# Nanobody variants against small ribosomal subunit protein uS10

Target, small ribosomal subunit protein uS10: MSSKARIKLTGRDVQKLDELCKQIKDIAEKFGVSVKGPVPMPTKRLRIPVLKTPNGSGTGHGNATWDHWEMRIHKRLLDVGADQRTLRYIMKIEIPEDVNIQIQLIE

Starting nanobody, numbered sequentially along the chain: EVQLVESGGGLVQPGGSLTLSCAASGFTVSNYAMAWYRQAPGKKRELVAGIFIDGFTIYMDSVKGRFTISRDNAKNSVYLQMNSLRAEDTAVYYCATNGGENRGVFSIGGNHALWGQGTLVTVSS

In silico complex, binder last:
Amino acid sequence: MSSKARIKLTGRDVQKLDELCKQIKDIAEKFGVSVKGPVPMPTKRLRIPVLKTPNGSGTGHGNATWDHWEMRIHKRLLDVGADQRTLRYIMKIEIPEDVNIQIQLIE
Amino acid sequence: EVQLVESGGGLVQPGGSLTLSCAASGFTVSNYAMAWYRQAPGKKRELVAGIFIDGFTIYMDSVKGRFTISRDNAKNSVYLQMNSLRAEDTAVYYCATNGGENRGVFSIGGNHALWGQGTLVTVSS
């Protein structure tokens, strides 16, 4: 029963993700637990159509037109040895509201 | 048709005990990582305890030694035994899980696909 914990971080801000990855890696190294990563995963790009207001008071040319916003979701992956103490410390990390951290036990 | 129903919350004095239950329907709990979260007013939802598919458990630091997560496959239910309760344990407690390829996954921030409606625990004298 050898287990690893796979930790996936997702968010919009690459700097915040990299800082969190460093904290996780430091915790794992502090307790002598194996660590692989962080590995960047493919970025998701979301295109969101938004209705432009007409130009001016003008502002429009009279017809509704569309623009879009691009949102990029960055991902990082780390594998650490499944150690109760290490996982407890990782759970204590202060997570920004725009970041999601997921933990999965794997082989 | 797929749902989680929490129960067992209530008013309890500091130092007291409560057992929360999470009854699942529409799926078998032993095939999923199951978690308890809590949310106090004005605070973020936080992971309290989790039980992985293989039975490995995790706990937040402030509840370790006081709370125990367990699973009863015959009743298709997950429990949270809470002992030595403190005022800071006052919160709405939620049971949560994921489906599909994410069924073995916990989120520290509580980003799960399936949640119960919650059960209120109030610790007050």
């Amino acid at each position: 029963m050898s287990s690893k914990a796979r930790i996936k971080l997702t968010g919009r801000d690459v700097q915040k993700l990299d800082e969190l990855c460093k904290q996780i890696k430091d915790i794992a190294e502090k307790f002598g637990v194996s660590v692989k990563g962080p590995v960047p995963m493919p970025t998701k790009r979301l295109r969101i159509p938004v209705l432009k207001t007409p130009n001016g008071s003008g502002t429009g040319h009279g017809n509704a037109t569309w623009d879009h916003w691009e949102m990029r979701i960055h991902k990082r992956l780390l594998d650490v040895g499944a150690d109760q103490r290490t996982l407890r410390y990782i759970m204590k990390i202060e997570i920004p509201e725009d970041v999601n951290i997921q933990i999965q036990l794997i082989e | 048709e797929v749902q989680l129903v929490e129960s067992g919350g209530g008013l309890v004095q500091p130092g007291g005990s409560l057992t929360l239950s999470c009854a699942a329907s529409g799926f078998t709990v032993s095939n999923y990582a199951m978690a308890w979260y809590r949310q106090a007013p004005g605070k973020k939802r936080e992971l309290v305890a989790g039980i992985f598919i293989d039975g490995f458990t995790i706990y937040m630091d402030s509840v370790k030694g006081r709370f125990t997560i367990s699973r009863d496959n015959a009743k298709n239910s997950v429990y949270l035994q809470m002992n030595s309760l403190r005022a800071e344990d006052t919160a709405v407690y939620y049971c949560a899980t994921n489906g599909g390829e994410n069924r073995g996954v916990f989120s520290i921030g509580g980003n799960h696909a399936l949640w119960g409606q919650g059960t209120l625990v109030t610790v007050s004298s």

All structures and binding outcomes described here come from computation, not from experiment.

## Step 1: F106T and N111E

Both replacements lie in CDR3 of the starting nanobody, the initial baseline, which has no reliable placement on the target and so no assignable contacts. The pair is predicted to diminish binding. The variant also lacks a dependable pose, leaving the decline unexplained.

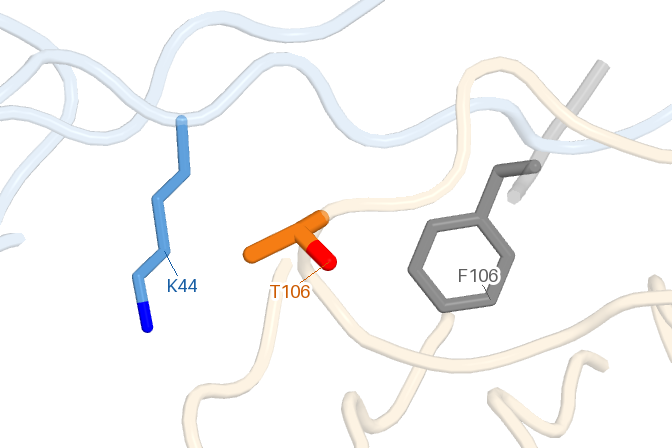
F106T is shown near target K44, with the earlier binder laid onto the new pose, the old side chain gray, the new one orange and the target blue. These views use one predicted model apiece and draw its polar contacts as dashes; a bond that most other predictions lack is treated as absent in the text.

## Step 2: F106Y and S107F

In CDR3, whose contacts are still undefined, F106 gains a hydroxyl and the small S107 becomes aromatic. Predicted binding diminishes. No trustworthy complex emerges to suggest why, and the starting design remains the baseline.

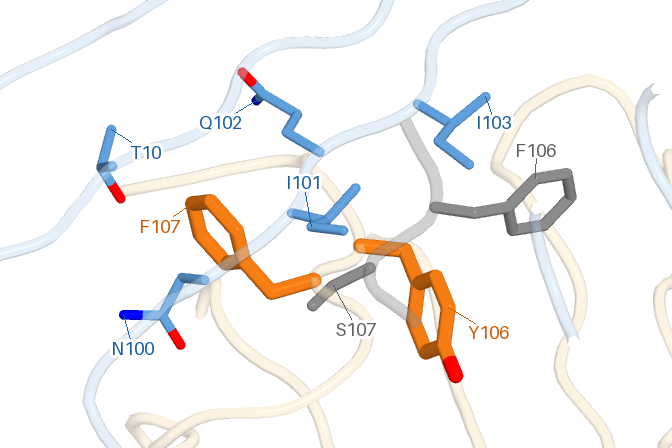
F106Y and S107F appear with target T10 and N100 to I103.

## Step 3: D54N and I108L

This step removes a negative charge from CDR2 and moves the branch point of a hydrophobic CDR3 side chain. Neither original residue has known partners. Together, the replacements are predicted to boost binding, and both enter the baseline.

The nanobody now adopts a defined pose. Its L108 rests against target M91, I95, I101 and I103 and forms a backbone hydrogen bond with I101, while N54 only grazes target S3, L105 and E107. Leucine plausibly fits this hydrophobic patch between helix and strand, although the two contributions cannot be separated.

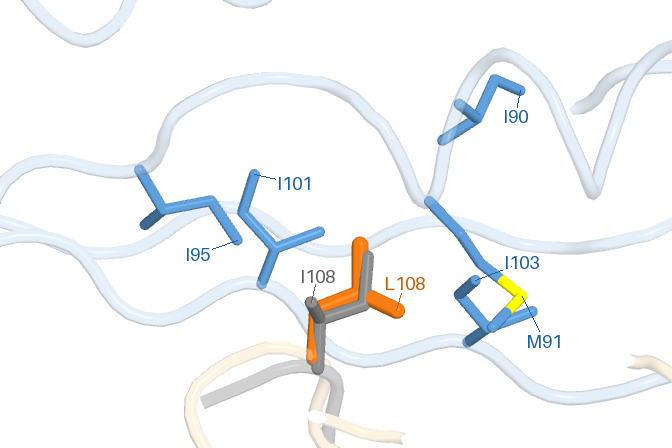
I108L is shown among target I90, M91, I95, I101 and I103.

## Step 4: V105A and L108D

In CDR3, alanine shortens V105, which lies against target Q102 and Q104, and aspartate replaces L108 in the hydrophobic patch. The combination is predicted to diminish binding sharply. The defined pose disappears. Burying a carboxylate among methionine and isoleucines is a likely cause, and reduced packing at binder position 105 may add to it.

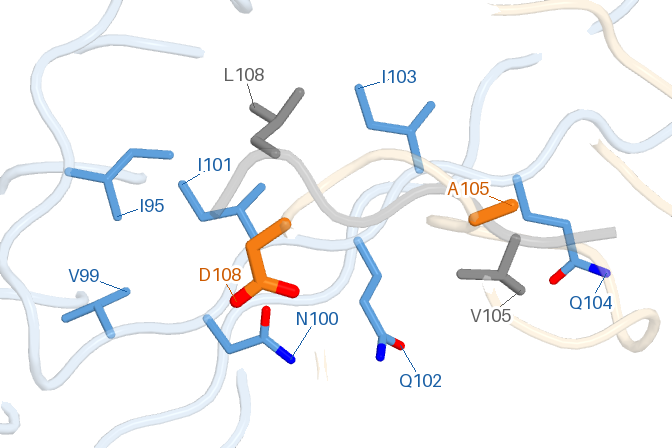
L108D and V105A are laid onto the earlier design's pose beside target I95 and V99 to Q104.

## Step 5: F106D and S107Q

Binder F106, whose backbone pairs with that of target I103, becomes acidic, and S107, which hydrogen-bonds to target N100, becomes longer. Modelled binding is greatly diminished, and the variant cannot be placed reliably. Either replacement could disturb the alignment of CDR3 along the target strand.

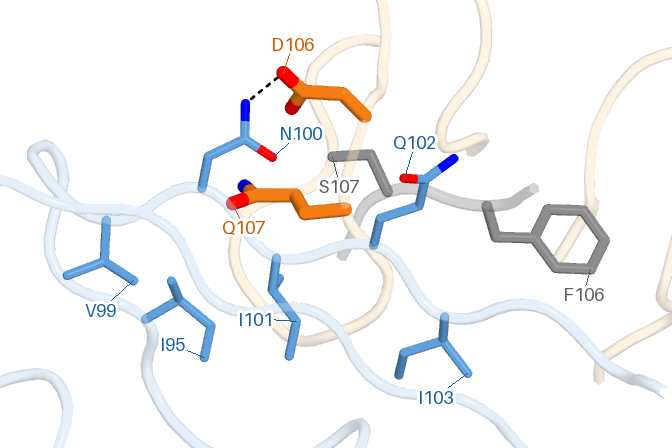
S107Q and F106D are drawn with target I95 and V99 to I103.

## Step 6: V105I and L108F

Larger hydrophobic residues replace binder V105, beside target Q102 and Q104, and binder L108, against target M91, I95, I101 and I103. This is predicted to diminish binding. With the pose now uncertain, new contacts cannot be assigned. One or both sites may have little room for added bulk.

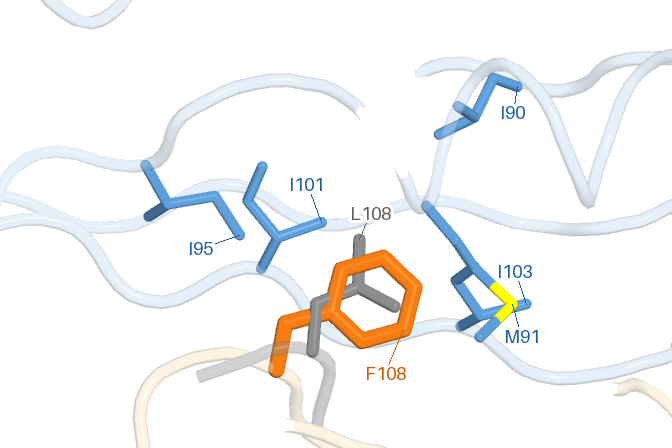
L108F appears with target I90, M91, I95, I101 and I103.

## Step 7: F52Y

A hydroxyl is added to F52, the CDR2 ring that lies on target strand residues I103, Q104 and L105. This replacement alone is predicted to diminish binding severely. No dependable pose remains, suggesting that the ring tip occupies a space too tight or too nonpolar for a hydroxyl.

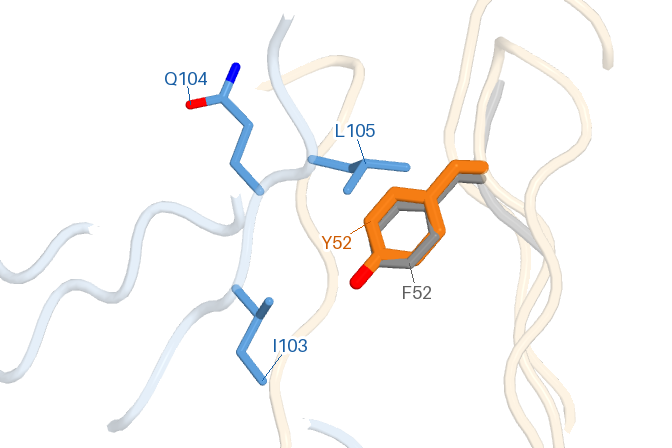
F52Y is shown beside target I103, Q104 and L105.

## Step 8: T57R and F106R

Arginine replaces both CDR2 T57 and CDR3 F106, which make backbone hydrogen bonds to target Q84 and I103, respectively. Predicted binding diminishes steeply, and the placement becomes uncertain. Arginine could in principle make the same backbone bonds, so its size or charge is the more likely problem.

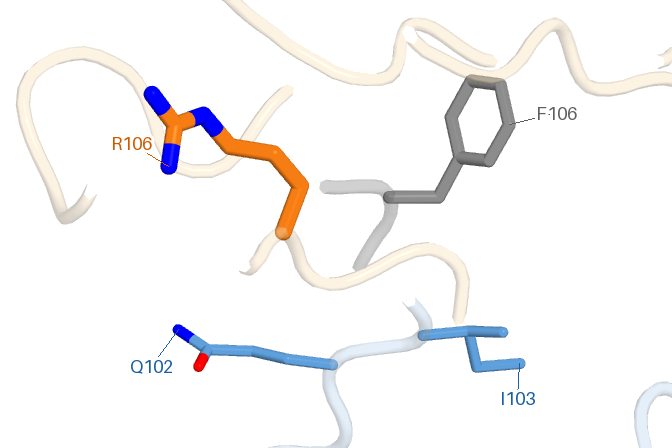
F106R is drawn with target Q102 and I103.

## Step 9: F52L and N54D

In CDR2, leucine replaces the F52 ring on target I103 to L105, and N54, which brushes target S3, L105 and E107, reverts to aspartate. The pair is expected to diminish binding strongly. The complex loses its defined arrangement, perhaps because leucine covers the strand less well or because aspartate repels target E107.

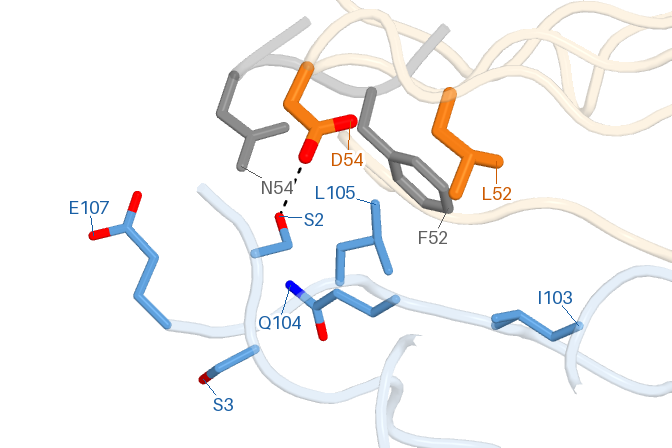
F52L and N54D appear with target S2, S3, I103 to L105 and E107.

## Step 10: N111H and H112E

These replacements affect CDR3 N111, in marginal contact with target N100, and H112, which has no consistent partner. They are predicted to boost binding, and both are carried forward.

Binder H111 now packs against target N100, while E112 makes no stable target contact and S107 loses its hydrogen bond to N100. The imidazole may offer a broader packing surface, but an indirect effect of the added negative charge is also possible.

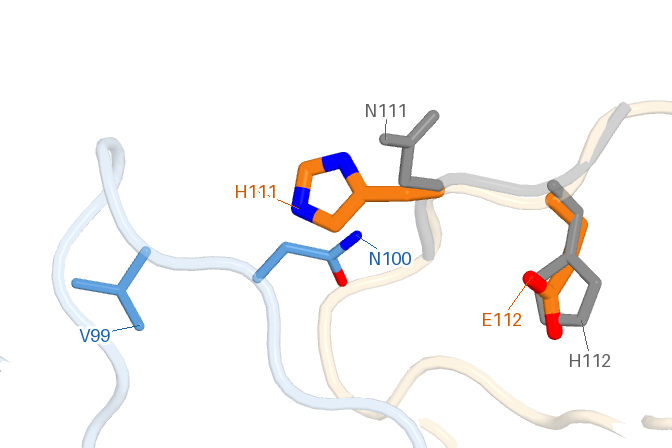
N111H and H112E are shown with target V99 and N100.

## Step 11: V105Y and F106Y

Tyrosines replace binder V105, which contacts target Q102 and Q104, and F106, the backbone partner of target I103. Binding is predicted to diminish markedly, and no reliable pose is found. The bulkier, more polar pair may keep CDR3 from lying close to the strand.

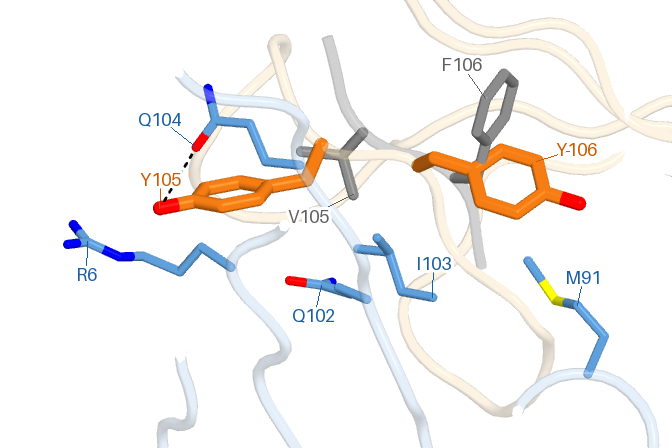
V105Y and F106Y are drawn with target R6, M91 and Q102 to Q104.

## Step 12: S107T

Threonine adds a methyl group to CDR3 S107, which only skims target N100, I101 and Q102. Predicted binding is essentially unchanged. T107 makes the same light contacts, so the methyl appears to be tolerated without contributing much. The baseline keeps serine.

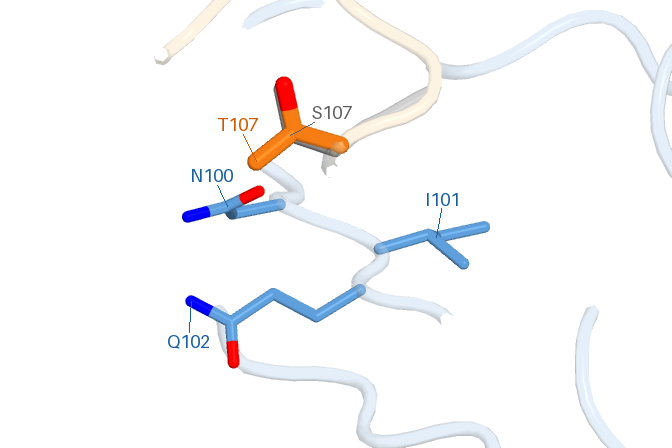
S107T appears beside target N100, I101 and Q102.

## Step 13: F56L and H111L

Leucine replaces both CDR2 F56, which rests on target Q84 and L105, and CDR3 H111, on target N100. The result is diminished binding in the prediction.

Binder L111 still contacts target N100, but L56 retains only target L105, and framework D61 loses its salt bridge with target K92. Leucine may be too small to span the surface under F56, although neither replacement is isolated here.

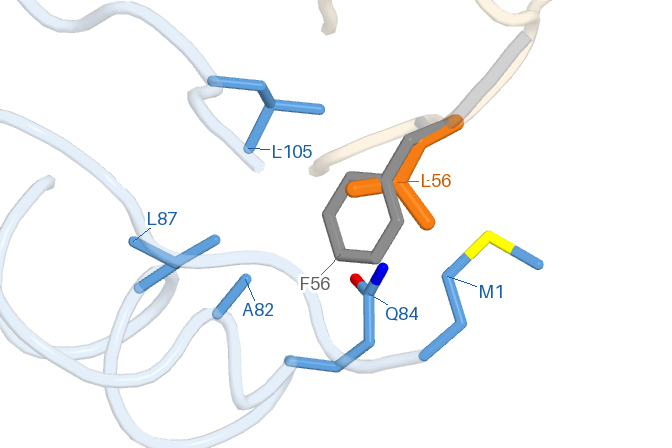
F56L is shown with target M1, A82, Q84, L87 and L105.

## Step 14: Y59H

Histidine replaces CDR2 Y59, which makes only glancing contact with target helix residues R88 and M91. The change is predicted to diminish binding sharply.

Binder H59 grazes target R88 alone, binder M60 gains contact with target M91, and binder F52 loses target I103. These modest shifts do not fully explain so large an effect. Tyrosine may help hold the surrounding binder surface in shape.

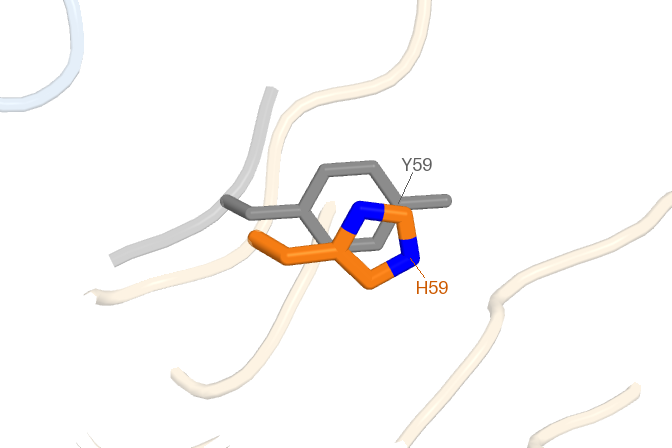
Y59H is shown with no target residue close enough to be drawn.

## Step 15: F106I

A β-branched aliphatic residue replaces CDR3 F106, whose main chain hydrogen-bonds to that of target I103. The replacement is predicted to boost binding and joins the baseline.

Binder I106 keeps the same bond, so its contacts do not account for the gain. Isoleucine favors an extended backbone and may support strand pairing while remaining hydrophobic. Threonine is also β-branched, but it is polar and appears in step 1 only with another replacement, on a different baseline.

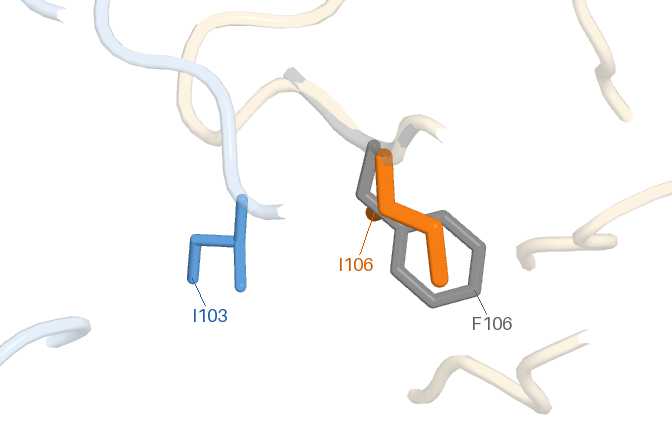
F106I is drawn beside target I103.

## Step 16: F56R and V105S

Arginine replaces binder F56, which in this baseline covers target A82, Q84, L87 and L105. Serine replaces binder V105, against target Q102 and Q104. Together they are predicted to diminish binding.

Binder R56 hydrogen-bonds to target S3 and the A82 backbone and contacts A82 and L105, while binder S105 keeps only target Q102. Binder S107 regains its bond to target N100, and L108 reaches target I90. However, binder T57 loses a hydrogen bond to target Q84, and I58 and D61 lose packing against target L87 and R88, respectively. The gains apparently fail to offset a looser hold on the helix.

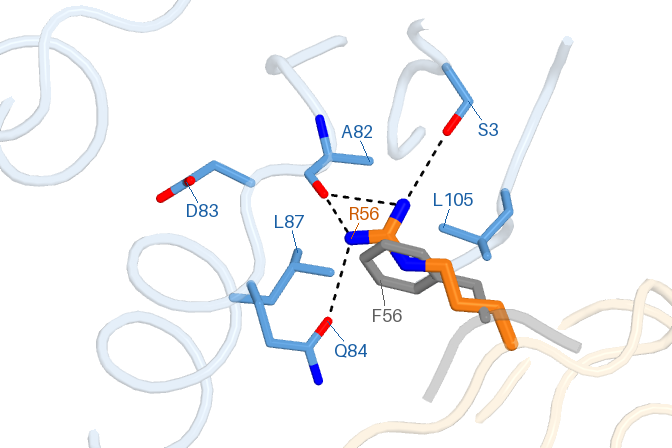
F56R appears with target S3, A82 to Q84, L87 and L105.

## Step 17: F56R and H111N

Arginine again replaces the F56 ring over target A82, Q84, L87 and L105, while binder H111, against target N100, reverts to asparagine. Computed binding diminishes.

Binder R56 hydrogen-bonds to target S3 and touches L105, binder N111 both packs against and bonds to target N100, and L108 gains target I90. Binder T57 loses a bond to target Q84, and D61 loses its packing with target R88 and salt bridge with K92. Once more, new polar bonds seem a poor exchange for helix contacts.

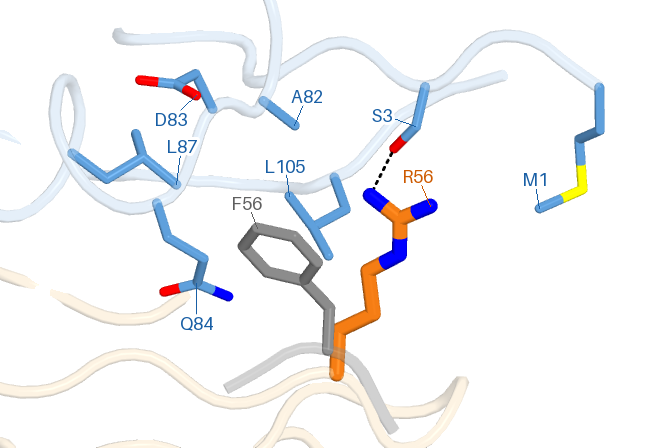
F56R is shown among target M1, S3, A82 to Q84, L87 and L105.

## Step 18: Y59H and G104P

Histidine replaces binder Y59, at the fringe of target R88 and M91, and proline replaces CDR3 G104, which lightly meets target I103 to L105. This pairing is predicted to diminish binding greatly.

Binder H59 brushes only target R88, and P104 only target I103 and Q104. Binder M60 and V105 gain target M91 and I103, respectively, but D61 no longer packs against target R88 and K92. Given step 14, Y59H could account for the decline, so the effect of proline is unresolved.

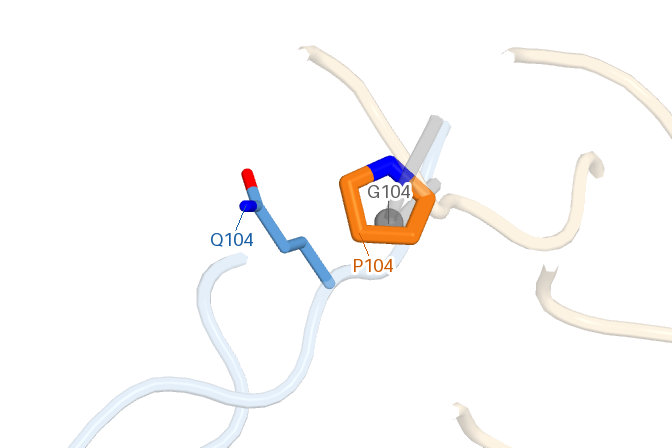
G104P is drawn next to target Q104.

## Step 19: F56N

A small polar amide replaces the CDR2 ring that spans target A82, Q84, L87 and L105. It is predicted to diminish binding.

Binder N56 retains only target L105, T57 loses a hydrogen bond to target Q84, and I58 loses target L87. This isolated replacement supports the inference that the ring both covers the start of the helix and steadies its CDR2 neighbors, consistent with the leucine and arginine variants.

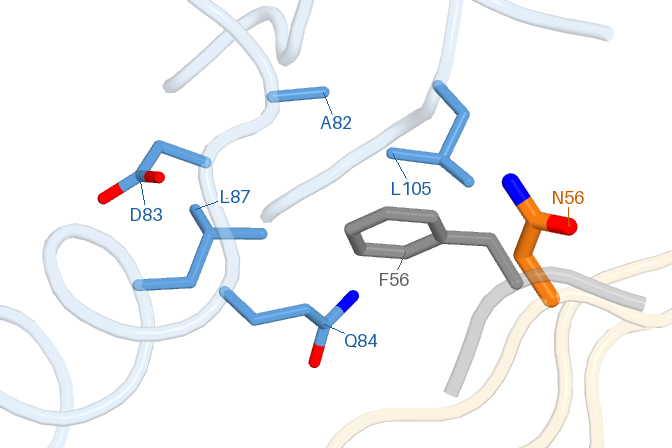
F56N appears with target A82 to Q84, L87 and L105.

## Final design and target preferences

The best design is the step 15 baseline, which carries D54N, F106I, I108L, N111H and H112E. Together these are predicted to boost binding greatly over the start, with a confidently modelled interface.

Final nanobody: EVQLVESGGGLVQPGGSLTLSCAASGFTVSNYAMAWYRQAPGKKRELVAGIFINGFTIYMDSVKGRFTISRDNAKNSVYLQMNSLRAEDTAVYYCATNGGENRGVISLGGHEALWGQGTLVTVSS

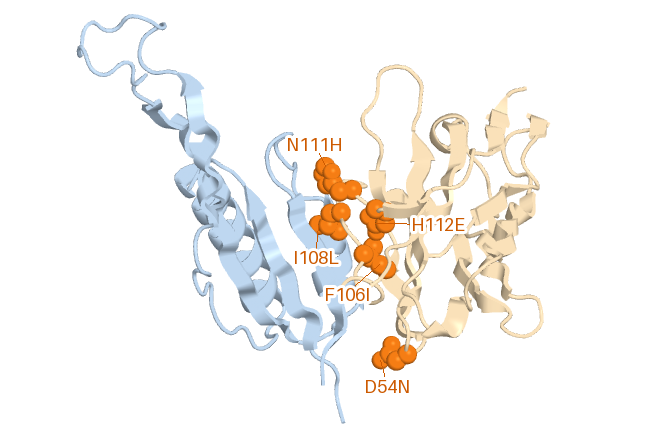
The whole final complex is shown with the target pale blue, the binder pale orange and the side chains that differ from the start as orange spheres.

The predictions favor a CDR3 that pairs with the target strand, using the backbones of binder I106 and L108 to bond with target I103 and I101. Medium-sized aliphatic side chains suit this segment: valine at 105 against target Q102 and Q104, isoleucine at 106, and leucine at 108 in the patch formed by target M91, I95, I101 and I103. Binder position 107 accepts serine or threonine. Binder N54, H111 and E112 are favored too, but only on evidence from paired replacements.

In CDR2, the models prefer phenylalanine at 52 on the target strand, phenylalanine at 56 between strand and helix, and tyrosine at 59 despite its sparse contacts. The helix is also held by binder T57 bonding to target Q84, I58 on target L87 and M91, and framework L47 on M91. Acidic binder D61 forms salt bridges with target R88 and K92, although binder K64 brings a like charge close to R88.

The predictions argue most directly against F52Y, F56N and Y59H. Paired replacements also disfavor charge at binder positions 106 and 108, added bulk at 105 and 108, and exchanging the aromatic packing at 56 for peripheral hydrogen bonds.